# Nanobody design against a Sporichthya ATP-binding protein

The target is an ATP-binding protein from Sporichthya, possibly a single domain of it: MKPRRPAAPRSFVSPFDRPPEVAAEPEVYELGDRVSHDSYGIGTVYALENGAAVTVDFSSGDKRRFTLPCAKLCRL

The starting binder is a 119-residue nanobody: EVQLVESGGGVVQPGGSLRLSCAASGSTSGIKLMAWYRQAPGKQRELVALITNDGTTRSADSVKGRFTISRVNAKDTVYLQMNSLRPEDTALYYCYMLQLRGGKWKDYWGQGTLVTVSS

The two are predicted to dock like this:
């Protein structure tokens, strides 16, 4: 279960059915979200292109752009 | 305010095994996950495996079936068991911890432990 964002109150997404993870939840990204990529690891959403792409600033040191949908990327 | 110290790296022949350890010390509340990354010369640092605070694990496709991440729940220590090692596994291996504390995300990195797979 994810903590709630203070600026945008949201209801619970789902109780336990979460981590078949890339398949079970729609991926709606917001700036500043923490995300996980299967190869590049943990990052932060740096830029959005209106549902068409997301740019992630990875803690490993690189920024990378992904066209959406991206099965290897998910929100934390 | 958290320090991560890796150990267990070394030189090993192809097909061999190593176990890496990473000990976290300091203000370790709020750990969301711990992970191992690696960086080979001339390549970007890549995720190898992660383990979340609830014990869920993920591994890179290139290491699935060969590497296993685990954690001792009563200790801030994570392990990477590396079996069937190949020359392409040669890299500097880094421990990583993601912490959410006081509403802020924090990333912590170890200094790395070198693994060399060579005849």
């Amino acid at each position: 279960m994810k903590p709630r964002r203070p600026a945008a109150p949201r209801s619970f997404v789902s109780p336990f059915d979460r981590p078949p993870e890339v398949a079970a939840e729609p991926e709606v990204y917001e700036l500043g979200d923490r995300v996980s990529h299967d190869s590049y690891g943990i990052g932060t959403v740096y830029a959005l292109e209106n549902g068409a792409a997301v740019t992630v600033d990875f803690s490993s040191g690189d920024k990378r752009r992904f066209t959406l949908p991206c099965a290897k990327l998910c929100r934390l | 305010e958290v320090q991560l110290v890796e150990s267990g790296g070394g030189v090993v022949q192809p097909g061999g095994s190593l176990r890496l350890s990473c000990a976290a010390s300091g203000s370790t509340s709020g750990i969301k996950l711990m992970a191992w990354y690696r960086q080979a010369p001339g390549k970007q640092r890549e995720l190898v495996a992660l383990i979340t605070n609830d014990g869920t694990t993920r591994s890179a496709d290139s290491v699935k079936g060969r590497f296993t991440i685990s954690r001792v729940n009563a200790k801030d220590t994570v392990y990477l068991q590396m079996n069937s090692l190949r020359p392409e596994d040669t890299a500097l291996y880094y421990c990583y911890m993601l912490q959410l504390r006081g509403g802020k995300w924090k990333d912590y990195w170890g200094q790395g432990t070198l693994v060399t797979v060579s005849s």

The site spans target strand residues, including Arg34, Ile42 and Arg64, and loops at Asp38 to Gly41 and Ser59 to Ser60. The nanobody meets it mainly through CDR3 and framework residues, with Leu33 from CDR1. Numbering is sequential along each chain and follows no antibody scheme.

All structures and all gains, losses and ties described here are computed estimates, not measurements. Each mutant is built on and compared with the baseline, the best design up to that point.

## CDR3 beside the target's Ile42 and Arg34

Y96D on the binder takes predicted binding below the baseline. Tyr96, in CDR3, rests against the target's Ile42, whereas the aspartate mutant has no reliable modelled pose. A short, charged side chain is probably a poor substitute for a ring on this nonpolar surface.

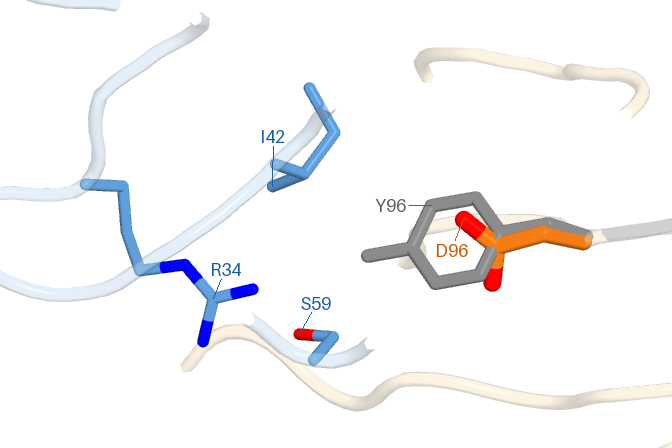
Y96D overlaid on the earlier design's pose near target Arg34, Ile42 and Ser59, with the old side chain gray, the new one orange and target residues blue. These views use one predicted model apiece and draw its polar contacts as dashes; the description keeps to bonds found in a majority of the models.

Against the target, the L98D mutant is predicted to perform far better than the baseline. Leu98, also in CDR3, only grazes the target's Arg34, Ile42 and Leu76. Asp98 lies against Arg34 and forms a salt bridge with it, which likely explains much of the gain. Binder Tyr37 and Leu50 also gain packing against target Ile42, and binder Arg58 against target Cys74. Asp98 is carried forward.

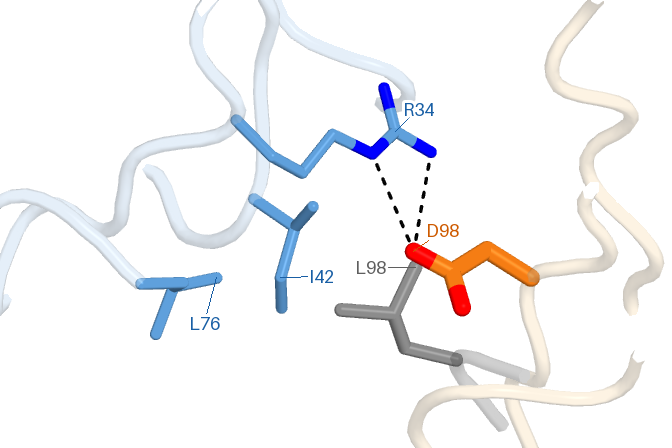
L98D with target Arg34, Ile42 and Leu76.

## CDR2 and the surface around the target's Ile42

For D54R, the predicted outcome is a loss of affinity. Neither aspartate nor arginine at this CDR2 position holds a steady contact with the target, so direct contacts do not explain the cost of reversing the charge.

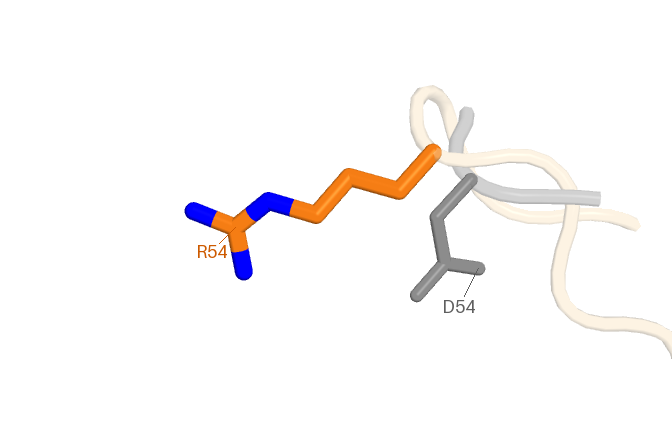
D54R, with no target residue close enough to draw.

The T52N mutant's predicted affinity falls sharply. Thr52, in CDR2, has no lasting target contact, and Asn52 merely brushes the target's Leu76. Meanwhile, binder Asp98 loses its packing against target Arg34, hinting at an indirect effect.

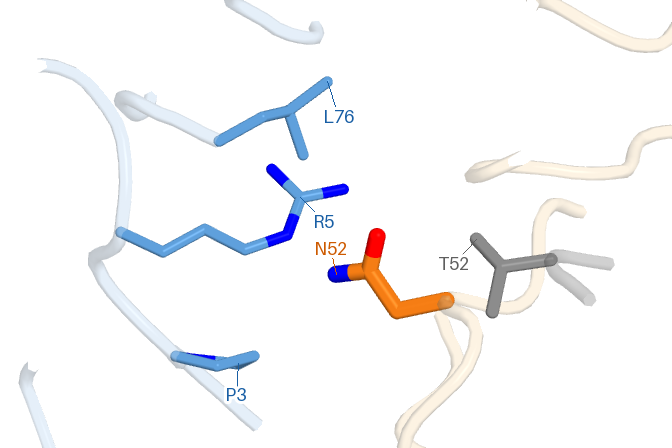
T52N with target Pro3, Arg5 and Leu76.

With Y96L in place, the baseline is expected to remain the better binder. In this baseline, Tyr96 hydrogen-bonds to the target's Arg34 and Ser59 and leans on Ile42 and Ser59. Leucine keeps the packing but cannot make those hydrogen bonds, and binder Tyr37 stops packing against Ile42. Either the missing hydroxyl or the missing ring could be responsible.

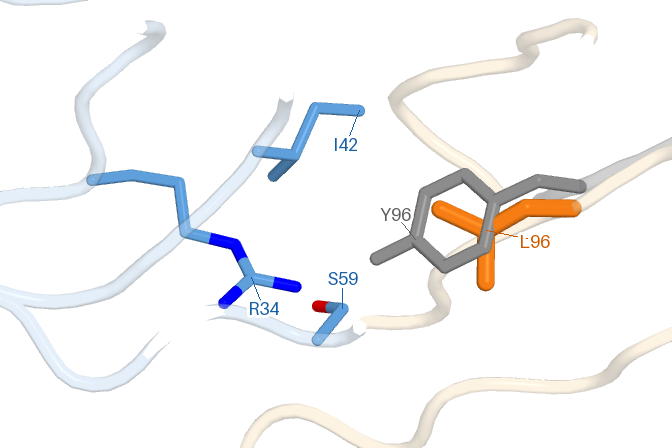
Y96L with target Arg34, Ile42 and Ser59.

L50S on the binder raises predicted binding above the baseline. Leu50, in CDR2, sits against the target's Ile42, while Ser50 makes no steady contact. Packing is also lost between binder Leu33 and target Leu76, and between binder Tyr37 and target Ile42. These losses do not explain an improvement. Ser50 joins Asp98 in the baseline.

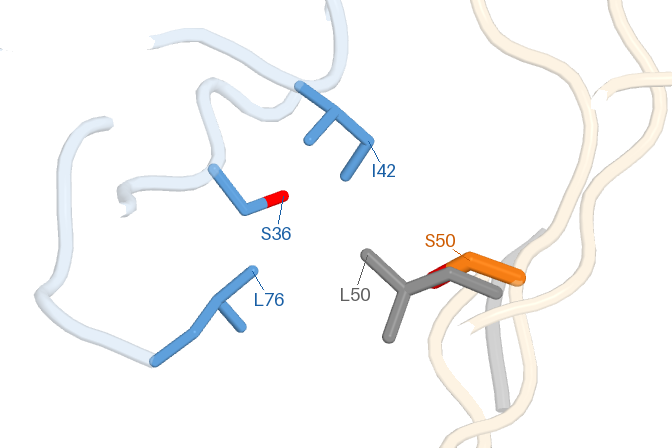
L50S with target Ser36, Ile42 and Leu76.

On the Ser50 background, T52N is predicted to perform far worse than the baseline. Asparagine again just skims the target's Leu76, and this time no contact is lost elsewhere. Threonine's β-branched side chain may help support the shape of CDR2, although the contacts cannot confirm this.

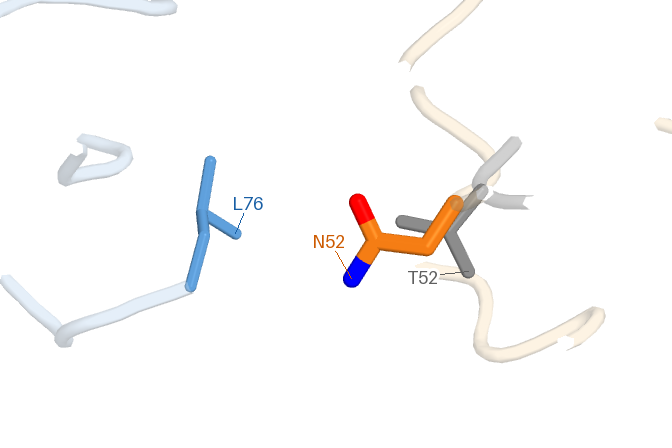
T52N with target Leu76.

For D54R on this same baseline, the prediction is a large loss of affinity. Asp54 still has no steady target partner, yet the arginine mutant cannot be placed with confidence. A change in loop shape or overall charge is plausible, but the cause remains open.

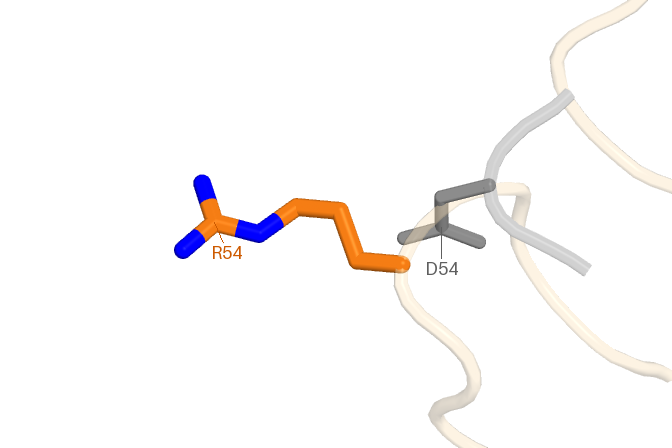
D54R, with no target residue near enough to be shown.

## CDR3 across the target's Arg34 and Ser59

The D107E mutant's predicted affinity drops steeply. Asp107, in CDR3, forms a salt bridge with the target's Arg34 and both hydrogen-bonds to and rests against Ser59. Glutamate keeps the charge but yields no dependable pose. Its extra methylene probably carries the carboxylate past the point where it can serve both partners.

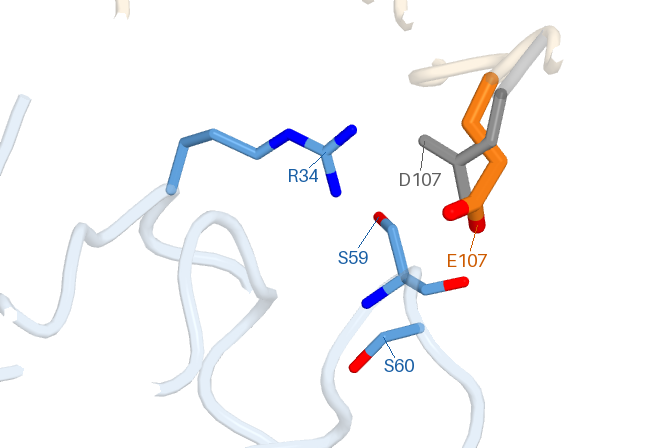
D107E overlaid on the earlier design's pose, with target Arg34, Ser59 and Ser60.

If T28I and D98L are made together, the baseline is expected to be by far the better binder. Position 28, in CDR1, has no steady target contact as either residue. Leu98 gives up the salt bridge and packing with target Arg34, leaving only glancing contacts. Binder Tyr96 loses its hydrogen bonds to target Arg34 and Ser59, and binder Gln44 its hydrogen bond to target Arg64.

New contacts do not compensate: binder Leu33 meets target Leu76, while binder Arg58 hydrogen-bonds to the backbone of target Lys72 and binder Asp61 pairs with its charge. The earlier L98D result points to position 98 as the likely cause, but T28I is not tested alone.

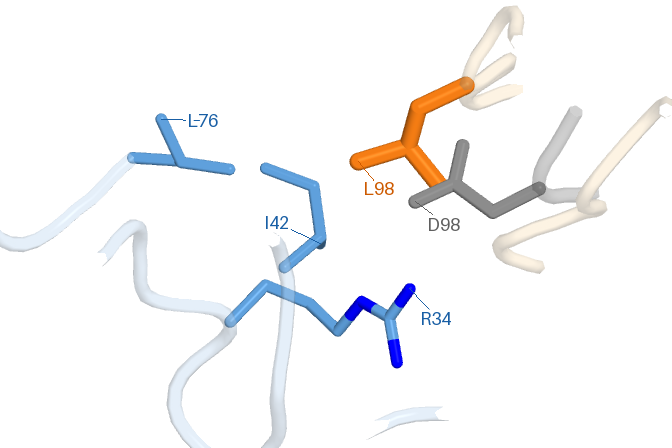
D98L with target Arg34, Ile42 and Leu76.

Y96L on the binder, now alongside Ser50, takes predicted binding far below the baseline. Tyr96 supplies hydrogen bonds to the target's Arg34 and Ser59 and packing on Ile42 and Ser59, whereas the leucine mutant has no trustworthy pose. Hydrophobicity alone appears insufficient here.

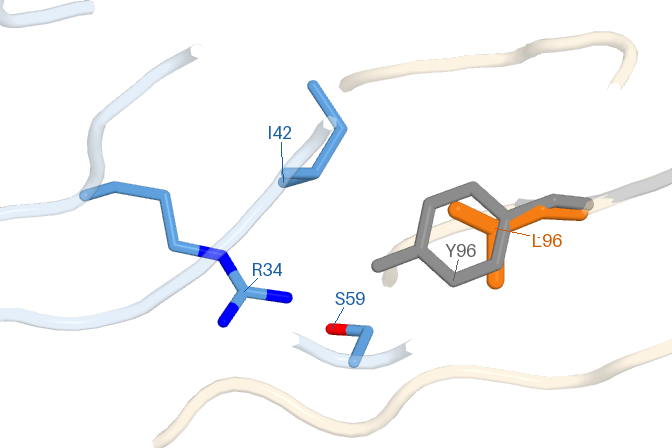
Y96L overlaid on the earlier design's pose, with target Arg34, Ile42 and Ser59.

The W105Y mutant is predicted to perform worse than the baseline. Both aromatic residues at this CDR3 position lie against the target's Arg34. Tryptophan's broader ring system may cover the arginine more fully and offer a stronger cation–π interaction.

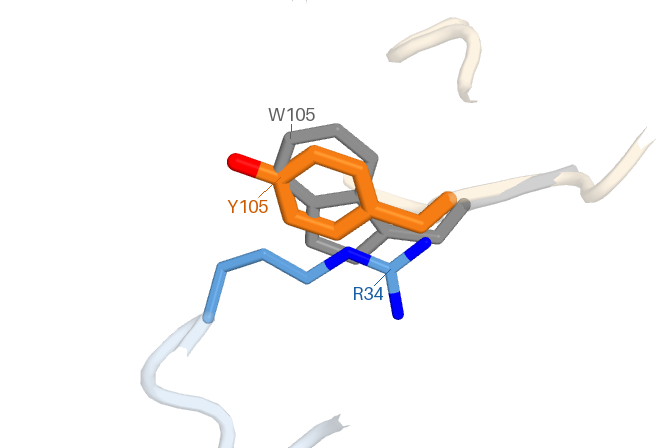
W105Y with target Arg34, the earlier binder overlaid on the new pose.

For D107N, the predicted outcome is a large loss of affinity. Asparagine still rests on the target's Ser59, but the hydrogen bond to it and the salt bridge to Arg34 are gone. Binder Asp98 also loses its packing against Arg34. Together with D107E, this suggests that the position needs both aspartate's charge and its length.

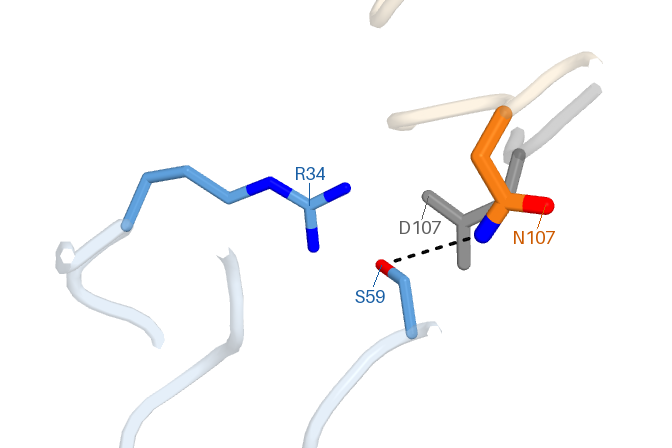
D107N with target Arg34 and Ser59.

## The target's Ile42 patch and the outlying binder loops

With L33A and Y96F combined, predicted affinity increases. In CDR1, Leu33 presses on the target's Ile42, which Ala33 hardly reaches. Phe96 keeps tyrosine's packing on target Ile42 and Ser59 without the hydrogen bonds to Arg34 and Ser59. Neither mutation can take the credit alone, but the hydroxyl is dispensable in this setting, suggesting that the ring is what Leu96 and Asp96 lack. Both mutations enter the baseline.

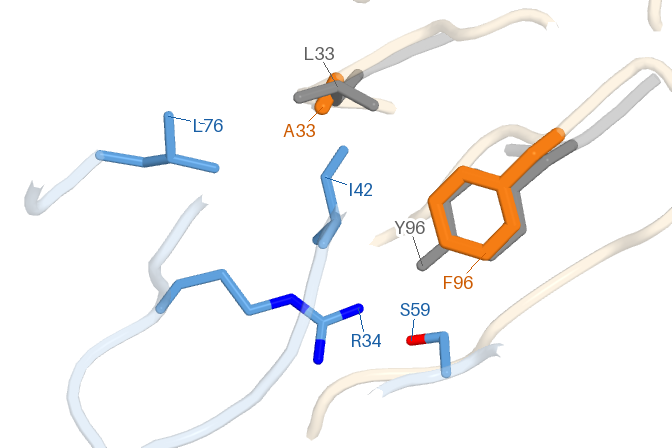
Y96F and L33A with target Arg34, Ile42, Ser59 and Leu76.

If S50L is made next, the baseline is expected to be outperformed. Ser50 has only marginal contact with the target's Ser36 and Ile42, while leucine restores packing on Ile42. This reverses a mutation that was favored earlier, so the preference seems to depend on context. Perhaps Ala33 leaves room that Leu33 did not, although Tyr96 has also changed in between. Leu50 is kept.

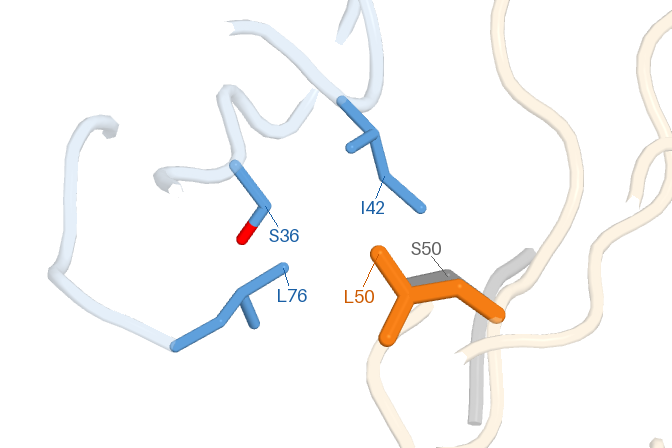
S50L with target Ser36, Ile42 and Leu76.

S29F and L100R together on the binder leave predicted binding about level with the baseline. Neither position 29 in CDR1 nor position 100 in CDR3 engages the target steadily, before or after. The added ring and charge apparently find no partner, and neither is carried forward.

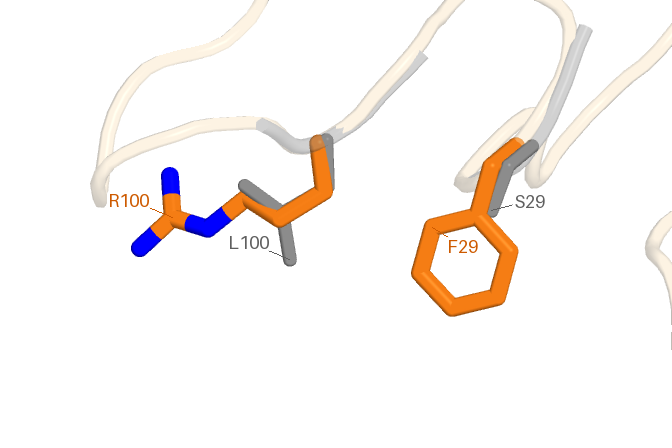
S29F and L100R, with no target residue close enough to draw.

## The assembled interface

The best design overall carries L33A, Y96F and L98D, with position 50 back at leucine. It is predicted to bind far better than the starting nanobody, and its interface is modelled with confidence.

Its sequence is: EVQLVESGGGVVQPGGSLRLSCAASGSTSGIKAMAWYRQAPGKQRELVALITNDGTTRSADSVKGRFTISRVNAKDTVYLQMNSLRPEDTALYYCFMDQLRGGKWKDYWGQGTLVTVSS

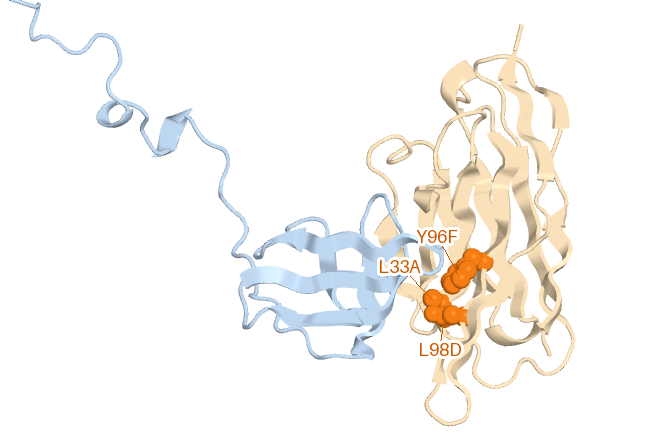
The whole final complex, with the target pale blue, the binder pale orange and side chains that differ from the start as orange spheres.

## What this target wants from a binder

Around the target's Arg34, the predictions favor short acidic side chains and a broad aromatic ring. Binder Asp98 and Asp107 form salt bridges with it, Trp105 lies against it, and Asp107 also hydrogen-bonds to target Ser59.

At the target's Ile42, they favor an aromatic residue at binder position 96. The best combination is Phe96 with a small Ala33 and a nonpolar Leu50. These positions are best evaluated together, since serine is preferred at 50 when Leu33 and Tyr96 are present.

The remaining contacts come from positions not varied here. Binder Tyr37 and Leu47 hydrogen-bond to the target backbone at Ile42 and Ser39, respectively, and flank target Gly41. Binder Trp109 covers target Ser59 and Ser60, binder Gln44 hydrogen-bonds to target Arg64, and binder Arg58 rests on target Cys74. Binder Asp61 sits near the like-charged target Asp38, a possible repulsion that remains untested.

On the binder, the predictions argue against aspartate or leucine at 96, leucine at 98, tyrosine at 105, and glutamate or asparagine at 107. They also favor keeping Thr52 and Asp54 over asparagine and arginine, even though neither holds a steady contact with the target.